# Nanobody mutants against an Actinomycetes small CPxCG-related zinc finger protein

Target sequence: MGEDWRLTGQEASLVGRPLRLARWVPYRPGWDHDHCEFCWAEISDDETSHADFSEAWVTADDNRTWVCPACFDDFRGRFGWTIVT

Starting nanobody, numbered sequentially along the chain: QVQLVESGGGLVQAGGSLRLSCAVSGRTSSIRILGWFRQAPGKEREFVAGITVKDGFTYVADSAKGRFTISRDNAKNSVYLQMDSLKPEDTALYYCAAIEYSFGGSSSKLIIEIYWGQGTQVTVSS

Modelled complex:
């Protein structure tokens, strides 16, 4: 029921993108968290903020879009992400 | 357990607007996302829009982008779906949903449970 509710049209922006596994850092000063693009789990650097992850996959070309490890595993085949090390 | 009660559905002409409401009560401490799904006859239930409980981040499915807006009123424990520019293909039973998930601490394994309201019918006539 509601299988893969996380898929809401991201193909237009994310197919084939380069991703790197990274510890979360603020995009700019004052930025204190991000969300997984698919499940919206919180990604930030502090467990006291109830972050779900402090390390996750980020688009390597612009460092703007985050994908949690669970959604990376679930969707990497569908989206054909390139791994950057 | 969380309880979800929808209201605001009805019959509207194409191009019209409706606002759905969802009253949220019961156990909510583990709920991460409140949202709306819909199910048209003969189709699978599909995600429409969601809002994160902690920080109010919103997401709207492509089929509704630019036309539907989700919002939340914490004082009333309510979630709303403003539906504008309605089309006949928006005809469906609309469900409020509460989504609970966890990752077993640092685990990469996502665990999802979805709790449903009873639904409210939206019918868009041509």
């Amino acid at each position: 029921m509601g299988e893969d509710w996380r898929l809401t049209g991201q193909e237009a922006s994310l197919v084939g993108r380069p991703l790197r596994l990274a510890r979360w850092v603020p995009y700019r000063p004052g930025w204190d968290h991000d969300h997984c693009e698919f499940c919206w789990a919180e990604i930030s650097d502090d467990e006291t903020s109830h972050a779900d992850f402090s390390e996750a996959w980020v688009t390597a070309d612009d460092n703007r879009t985050w994908v949690c490890p669970a959604c990376f595993d679930d969707f990497r085949g569908r989206f054909g992400w390139t791994i950057v090390t | 357990q969380v309880q979800l009660v929808e209201s605001g559905g009805g019959l509207v002409q194409a191009g019209g607007s409706l606002r759905l409401s969802c009253a949220v009560s019961g156990r909510t401490s583990s709920i991460r996302i409140l949202g709306w799904f819909r199910q048209a006859p003969g189709k699978e239930r599909e995600f429409v829009a969601g809002i994160t409980v902690k920080d109010g981040f919103t997401y709207v499915a492509d089929s509704a982008k630019g036309r539907f807006t989700i919002s939340r009123d914490n004082a009333k424990n309510s979630v709303y779906l403003q539906m504008d520019s309605l089309k006949p293909e928006d005809t469906a039973l609309y469900y409020c949903a509460a989504i609970e998930y966890s990752f077993g601490g640092s685990s990469s394994k996502l665990i999802i449970e979805i709790y449903w309201g009873q639904g409210t019918q939206v019918t868009v006539s041509s």

Every structure and binding outcome here is a computed prediction, and none has been measured.

## Gly105Tyr and Ser107Gly

With these two CDR3 mutations, predicted affinity is higher, and the mutant becomes the incumbent. Position 105 makes no lasting contact with either side chain, while Gly107 only grazes the target's Phe53, Pro69 and Ala70. Elsewhere, binder Ile33 gains packing against target Trp5, and binder Phe103 against target Cys39. The benefit may be indirect, and neither mutation can be credited alone.

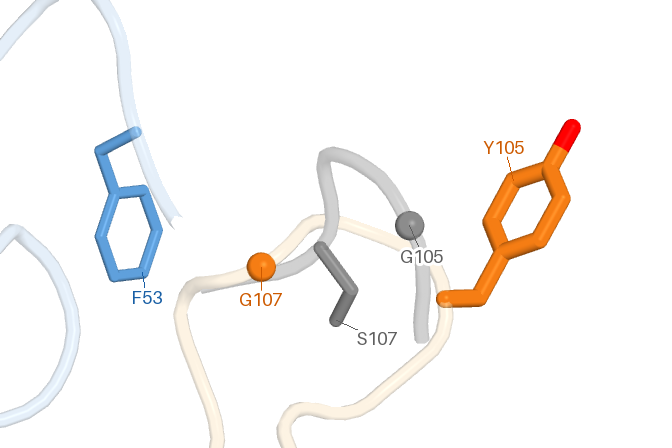
Gly105Tyr and Ser107Gly with target Phe53, showing old side chains in gray, new ones in orange and target residues in blue. Here and below, any dashes link polar atoms that lie close in one sampled model; only those that persist from model to model count as bonds in the text.

## Tyr101Asn and Phe103Leu

This CDR3 pair is predicted to bind far more weakly, so the incumbent stays. Tyr101 rests against the target's Trp5 and Cys39 and hydrogen-bonds to its backbone at Cys39 and Ala41. Phe103 spans target Cys39, Ala41, Asp52, Phe53 and Ala70. Removing both rings plausibly costs too much packing, but the mutant has no reliable pose to examine.

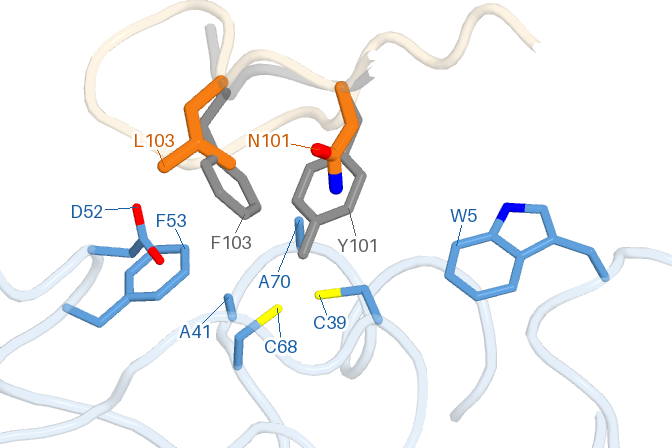
Tyr101Asn and Phe103Leu with target Trp5, Cys39, Ala41, Asp52, Phe53, Cys68 and Ala70.

## Ile99Ala and Ser108Ile

Predicted affinity decreases, and both CDR3 mutations are dropped. Ala99 loses the contact Ile99 makes with target Trp5, while Ile108, like the serine, only skims the target helix around Ala70. Binder Tyr101 also loses its hydrogen bond to the target's Ala41 backbone. Lost packing on Trp5 is a likely cause, though not an isolated one.

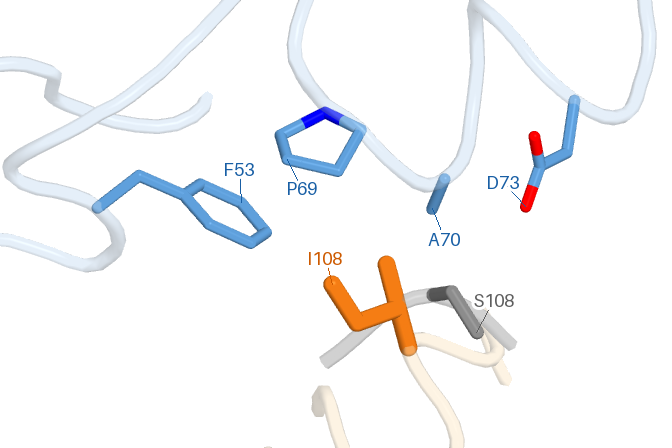
Ser108Ile with target Phe53, Pro69, Ala70 and Asp73.

## Leu110Ile

Leu110Ile is predicted to be helpful and is carried forward. In the incumbent, this CDR3 leucine lies against target Arg6, whereas isoleucine settles onto target Cys39 and Ala70. Branching closer to the backbone seems to fit these small, nonpolar neighbours better.

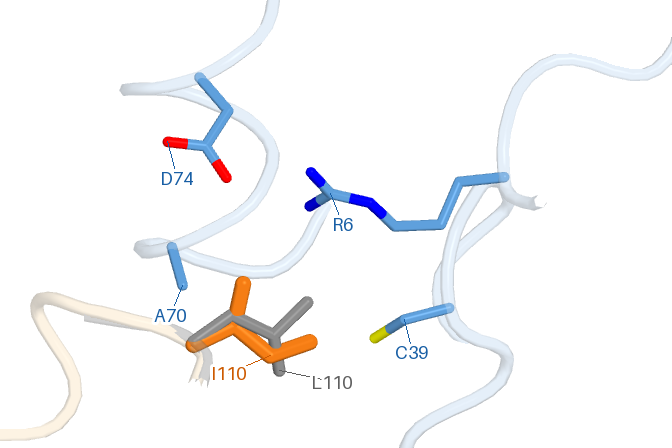
Leu110Ile with target Arg6, Cys39, Ala70 and Asp74.

## Ile110Arg

Arginine at the same position scores far below the incumbent in predicted affinity and is rejected. It gives up the packing on target Cys39 and Ala70 and brings a positive charge close to target Arg6, which probably repels it. Binder Phe103 also slips off Cys39. New framework contacts with the target's N-terminus do not compensate.

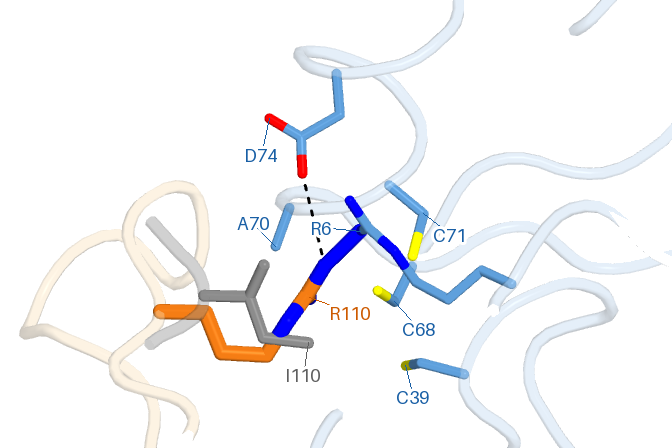
Ile110Arg with target Arg6, Cys39, Cys68, Ala70, Cys71 and Asp74.

## Phe103Tyr

Predicted affinity is much lower with Phe103Tyr, so phenylalanine stays. Tyrosine hydrogen-bonds to target Asp52 and still packs against Asp52 and Phe53, but leaves the target's Cys39, Ala41, Cys68 and Ala70. Binder Tyr101 loses its bond to the Ala41 backbone as well. The hydroxyl apparently displaces the ring from a largely nonpolar site.

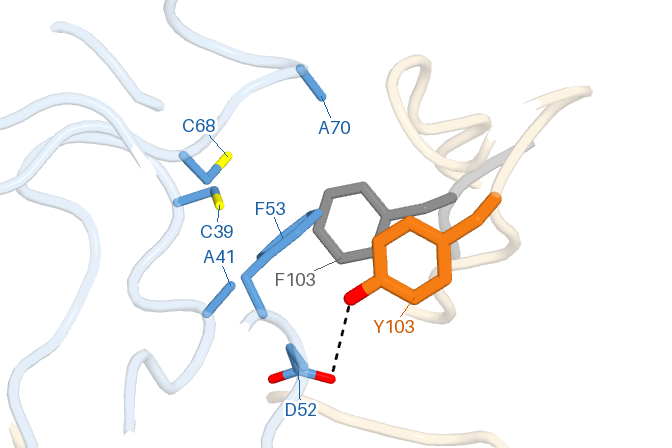
Phe103Tyr with target Cys39, Ala41, Asp52, Phe53, Cys68 and Ala70.

## Gly107Ala

This mutation is predicted to be harmless but no improvement, and Gly107 remains. Where glycine only brushes the target, alanine packs against target Phe53 and makes a backbone-to-backbone hydrogen bond with target Ala70. These added contacts bring no clear benefit.

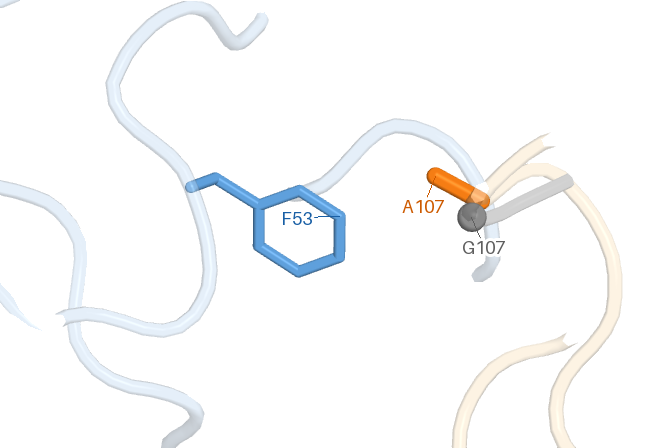
Gly107Ala with target Phe53.

## Thr52Glu and Gly107Asp

Together, these mutations are predicted to be very harmful and are discarded. Thr52, in CDR2, normally packs against target Trp40, and Gly107 lies near target Phe53. Carboxylates may suit these aromatic surroundings poorly, especially on an acidic target. With no trustworthy pose for the mutant, the cause remains uncertain.

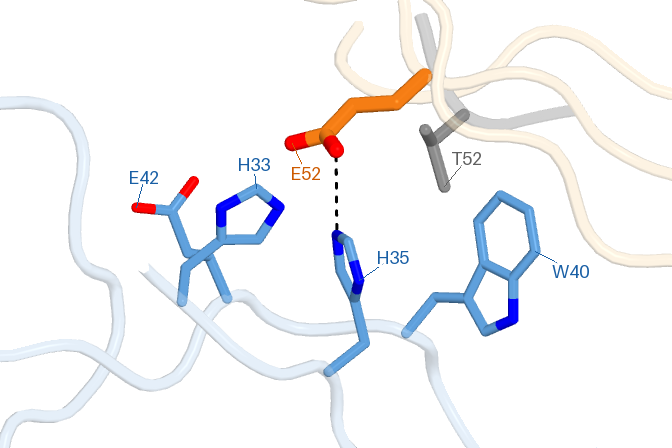
Thr52Glu with target His33, His35, Trp40 and Glu42.

## Tyr59Arg

The Tyr59Arg mutant is predicted to bind more tightly and becomes the incumbent. At this CDR2 position, arginine preserves tyrosine's packing on target Trp40 and adds a salt bridge to target Glu37. Its long side chain seems able to serve both the ring and the acid. The backbone of binder Val60 also gains a hydrogen bond to target Gln10.

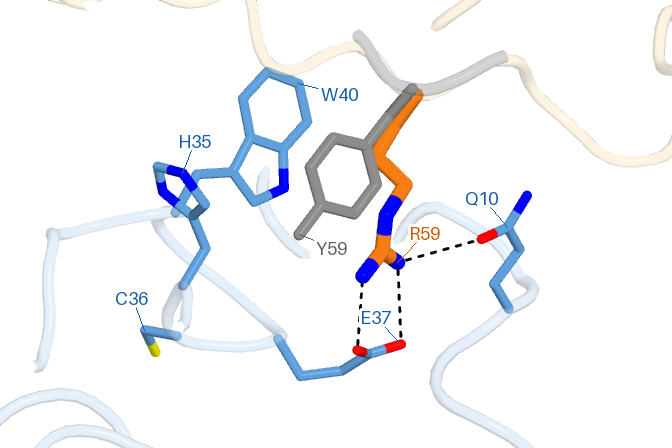
Tyr59Arg with target Gln10, His35, Cys36, Glu37 and Trp40.

## Tyr101Leu and Gly107Ile

Predicted affinity is essentially unchanged, and the incumbent stands. Leu101 only grazes target Trp5 and Cys39, without tyrosine's hydrogen bonds. Ile107 loses the backbone bond to target Ala70 that Gly107 makes in this incumbent, although binder Ile110 gains packing there. The contacts do not explain why these losses cost so little.

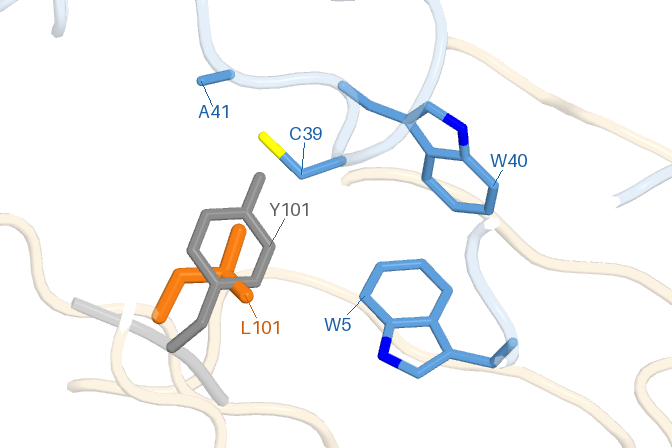
Tyr101Leu with target Trp5, Cys39, Trp40 and Ala41.

## Phe57Asp

Phe57Asp lowers predicted affinity and is not kept. The CDR2 phenylalanine packs against target His35 and Trp40, while aspartate keeps only His35, adding a hydrogen bond to it. Binder Arg59 also trades its salt bridge with target Glu37 for a hydrogen bond to the target's Cys36 backbone. The ring probably both covers Trp40 and helps position the arginine.

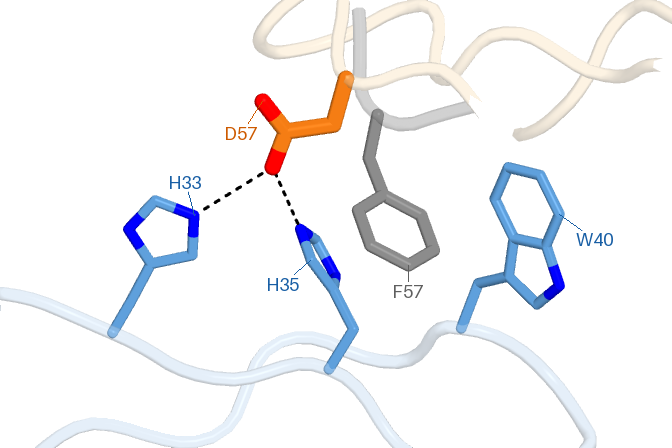
Phe57Asp with target His33, His35 and Trp40.

## Ile33Leu and Ile114Ala

This mutant is predicted to bind more weakly, leaving the incumbent in place. In CDR1, Leu33 keeps isoleucine's contacts with target Trp5 and Trp40. In CDR3, Ala114 no longer reaches Trp5, and the binder's framework Phe37 loses it too. Thinner packing around Trp5 is the likelier explanation, though the leucine may contribute.

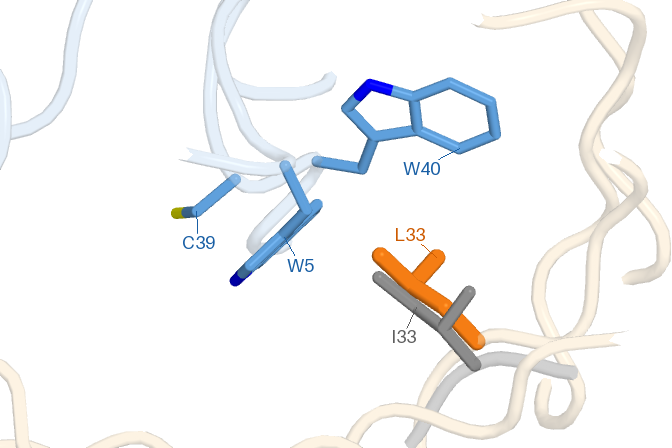
Ile33Leu with target Trp5, Cys39 and Trp40.

## Ser108Thr

Ser108Thr is predicted to be neutral, so serine is retained. Both side chains make only glancing contact with target Pro69, Ala70 and Asp73, and the extra methyl group appears to have little to pack against.

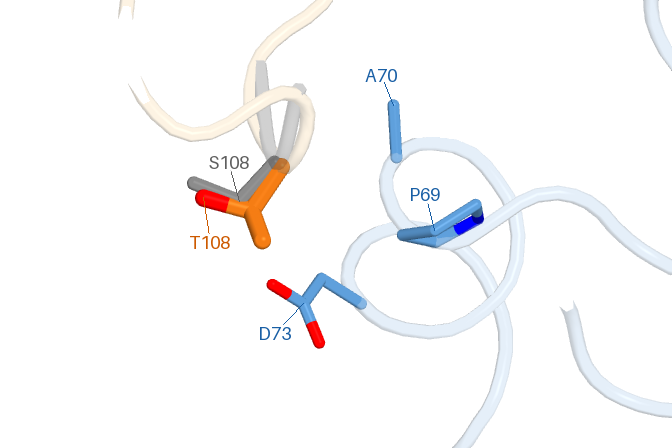
Ser108Thr with target Pro69, Ala70 and Asp73.

## Tyr101Val and Phe103Leu

Predicted affinity decreases sharply, and the pair is rejected. Val101 has no lasting target contact, and Leu103 merely brushes target Phe53. Binder Ile110 also loses target Cys39. Since a mutant with Leu101 and an intact Phe103 is tolerated, suspicion falls on position 103, but this pair cannot settle it.

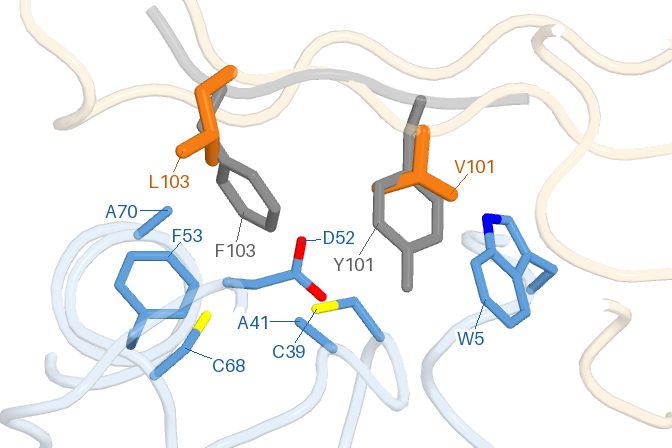
Tyr101Val and Phe103Leu with target Trp5, Cys39, Ala41, Asp52, Phe53, Cys68 and Ala70.

## Phe103Ser

On its own, Phe103Ser is predicted to bind much more weakly and is discarded. Serine holds none of the ring's target contacts. Binder Tyr101 also loses target Trp5, and binder Gly107 its backbone bond to target Ala70, suggesting that Phe103 anchors the surrounding loop.

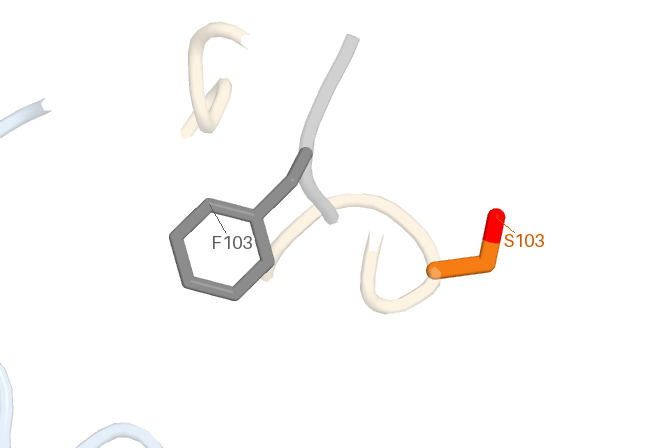
Phe103Ser, with the old binder laid onto the new pose and no target residue near enough to draw.

## Ile99Trp

In predicted affinity, Ile99Trp scores below the incumbent, which stays. Tryptophan keeps the contact with target Trp5 and also reaches target Trp40, so the contacts do not account for the decrease. The large ring may crowd a space that isoleucine already fills well.

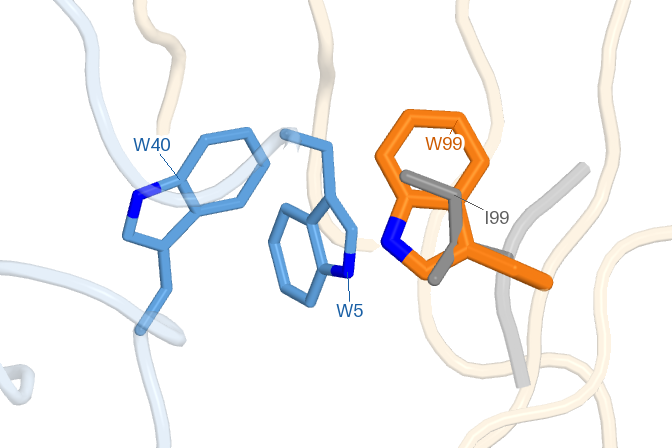
Ile99Trp with target Trp5 and Trp40.

## Gly107Tyr

Predicted affinity holds about level with Gly107Tyr, and glycine is kept. Tyrosine packs against target Phe53 in place of the backbone bond to target Ala70. The bond from binder Val60 to target Gln10 also disappears, so neither hydrogen bond looks essential.

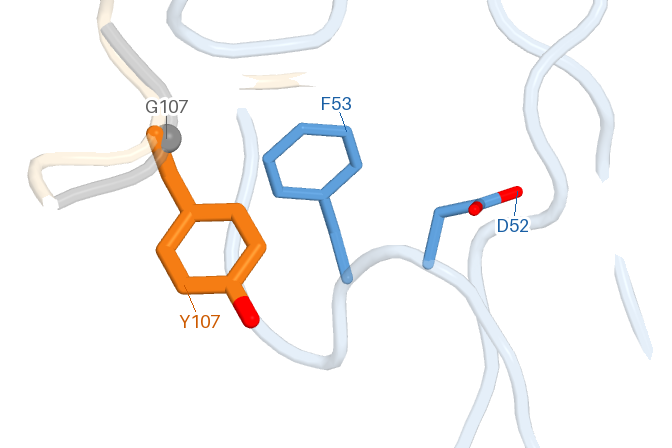
Gly107Tyr with target Asp52 and Phe53.

## The best design and what the target favors

The best design carries Tyr59Arg, Gly105Tyr, Ser107Gly and Leu110Ile. Its predicted affinity is far higher than the starting nanobody's, with moderate confidence in the modelled interface.

Final sequence: QVQLVESGGGLVQAGGSLRLSCAVSGRTSSIRILGWFRQAPGKEREFVAGITVKDGFTRVADSAKGRFTISRDNAKNSVYLQMDSLKPEDTALYYCAAIEYSFGYSGSKIIIEIYWGQGTQVTVSS

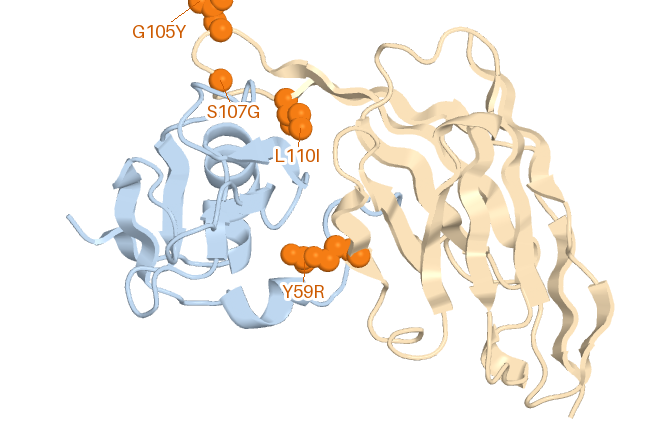
The whole final complex, with the target in pale blue, the binder in pale orange and side chains that differ from the start as orange spheres.

The predictions favor phenylalanine at binder position 103 most strongly, set among target Cys39, Ala41, Asp52, Phe53 and Ala70. Beside it, position 110 prefers isoleucine, packed on Cys39. They also favor hydrophobic cover for the target's tryptophans: binder Ile33, Phe37, Ile99, Ile112 and Ile114 on Trp5, and binder Ile33, Phe47, Thr52 and Phe57 on Trp40.

Positive charge appears useful where it meets an acid, as binder Arg59 meets target Glu37. Binder Arg32 and Lys54 likewise pair with target Asp52 and Glu42, though neither is tested by mutation. Position 107 tolerates uncharged side chains of varied size, 108 accepts threonine, and 101 accepts leucine, at least alongside Ile107.

The predictions argue against tyrosine or serine at 103, arginine at 110, aspartate at 57 and tryptophan at 99. Evidence from paired mutations also cautions against trimming the side chains around target Trp5 and against placing acids at 52 and 107 together.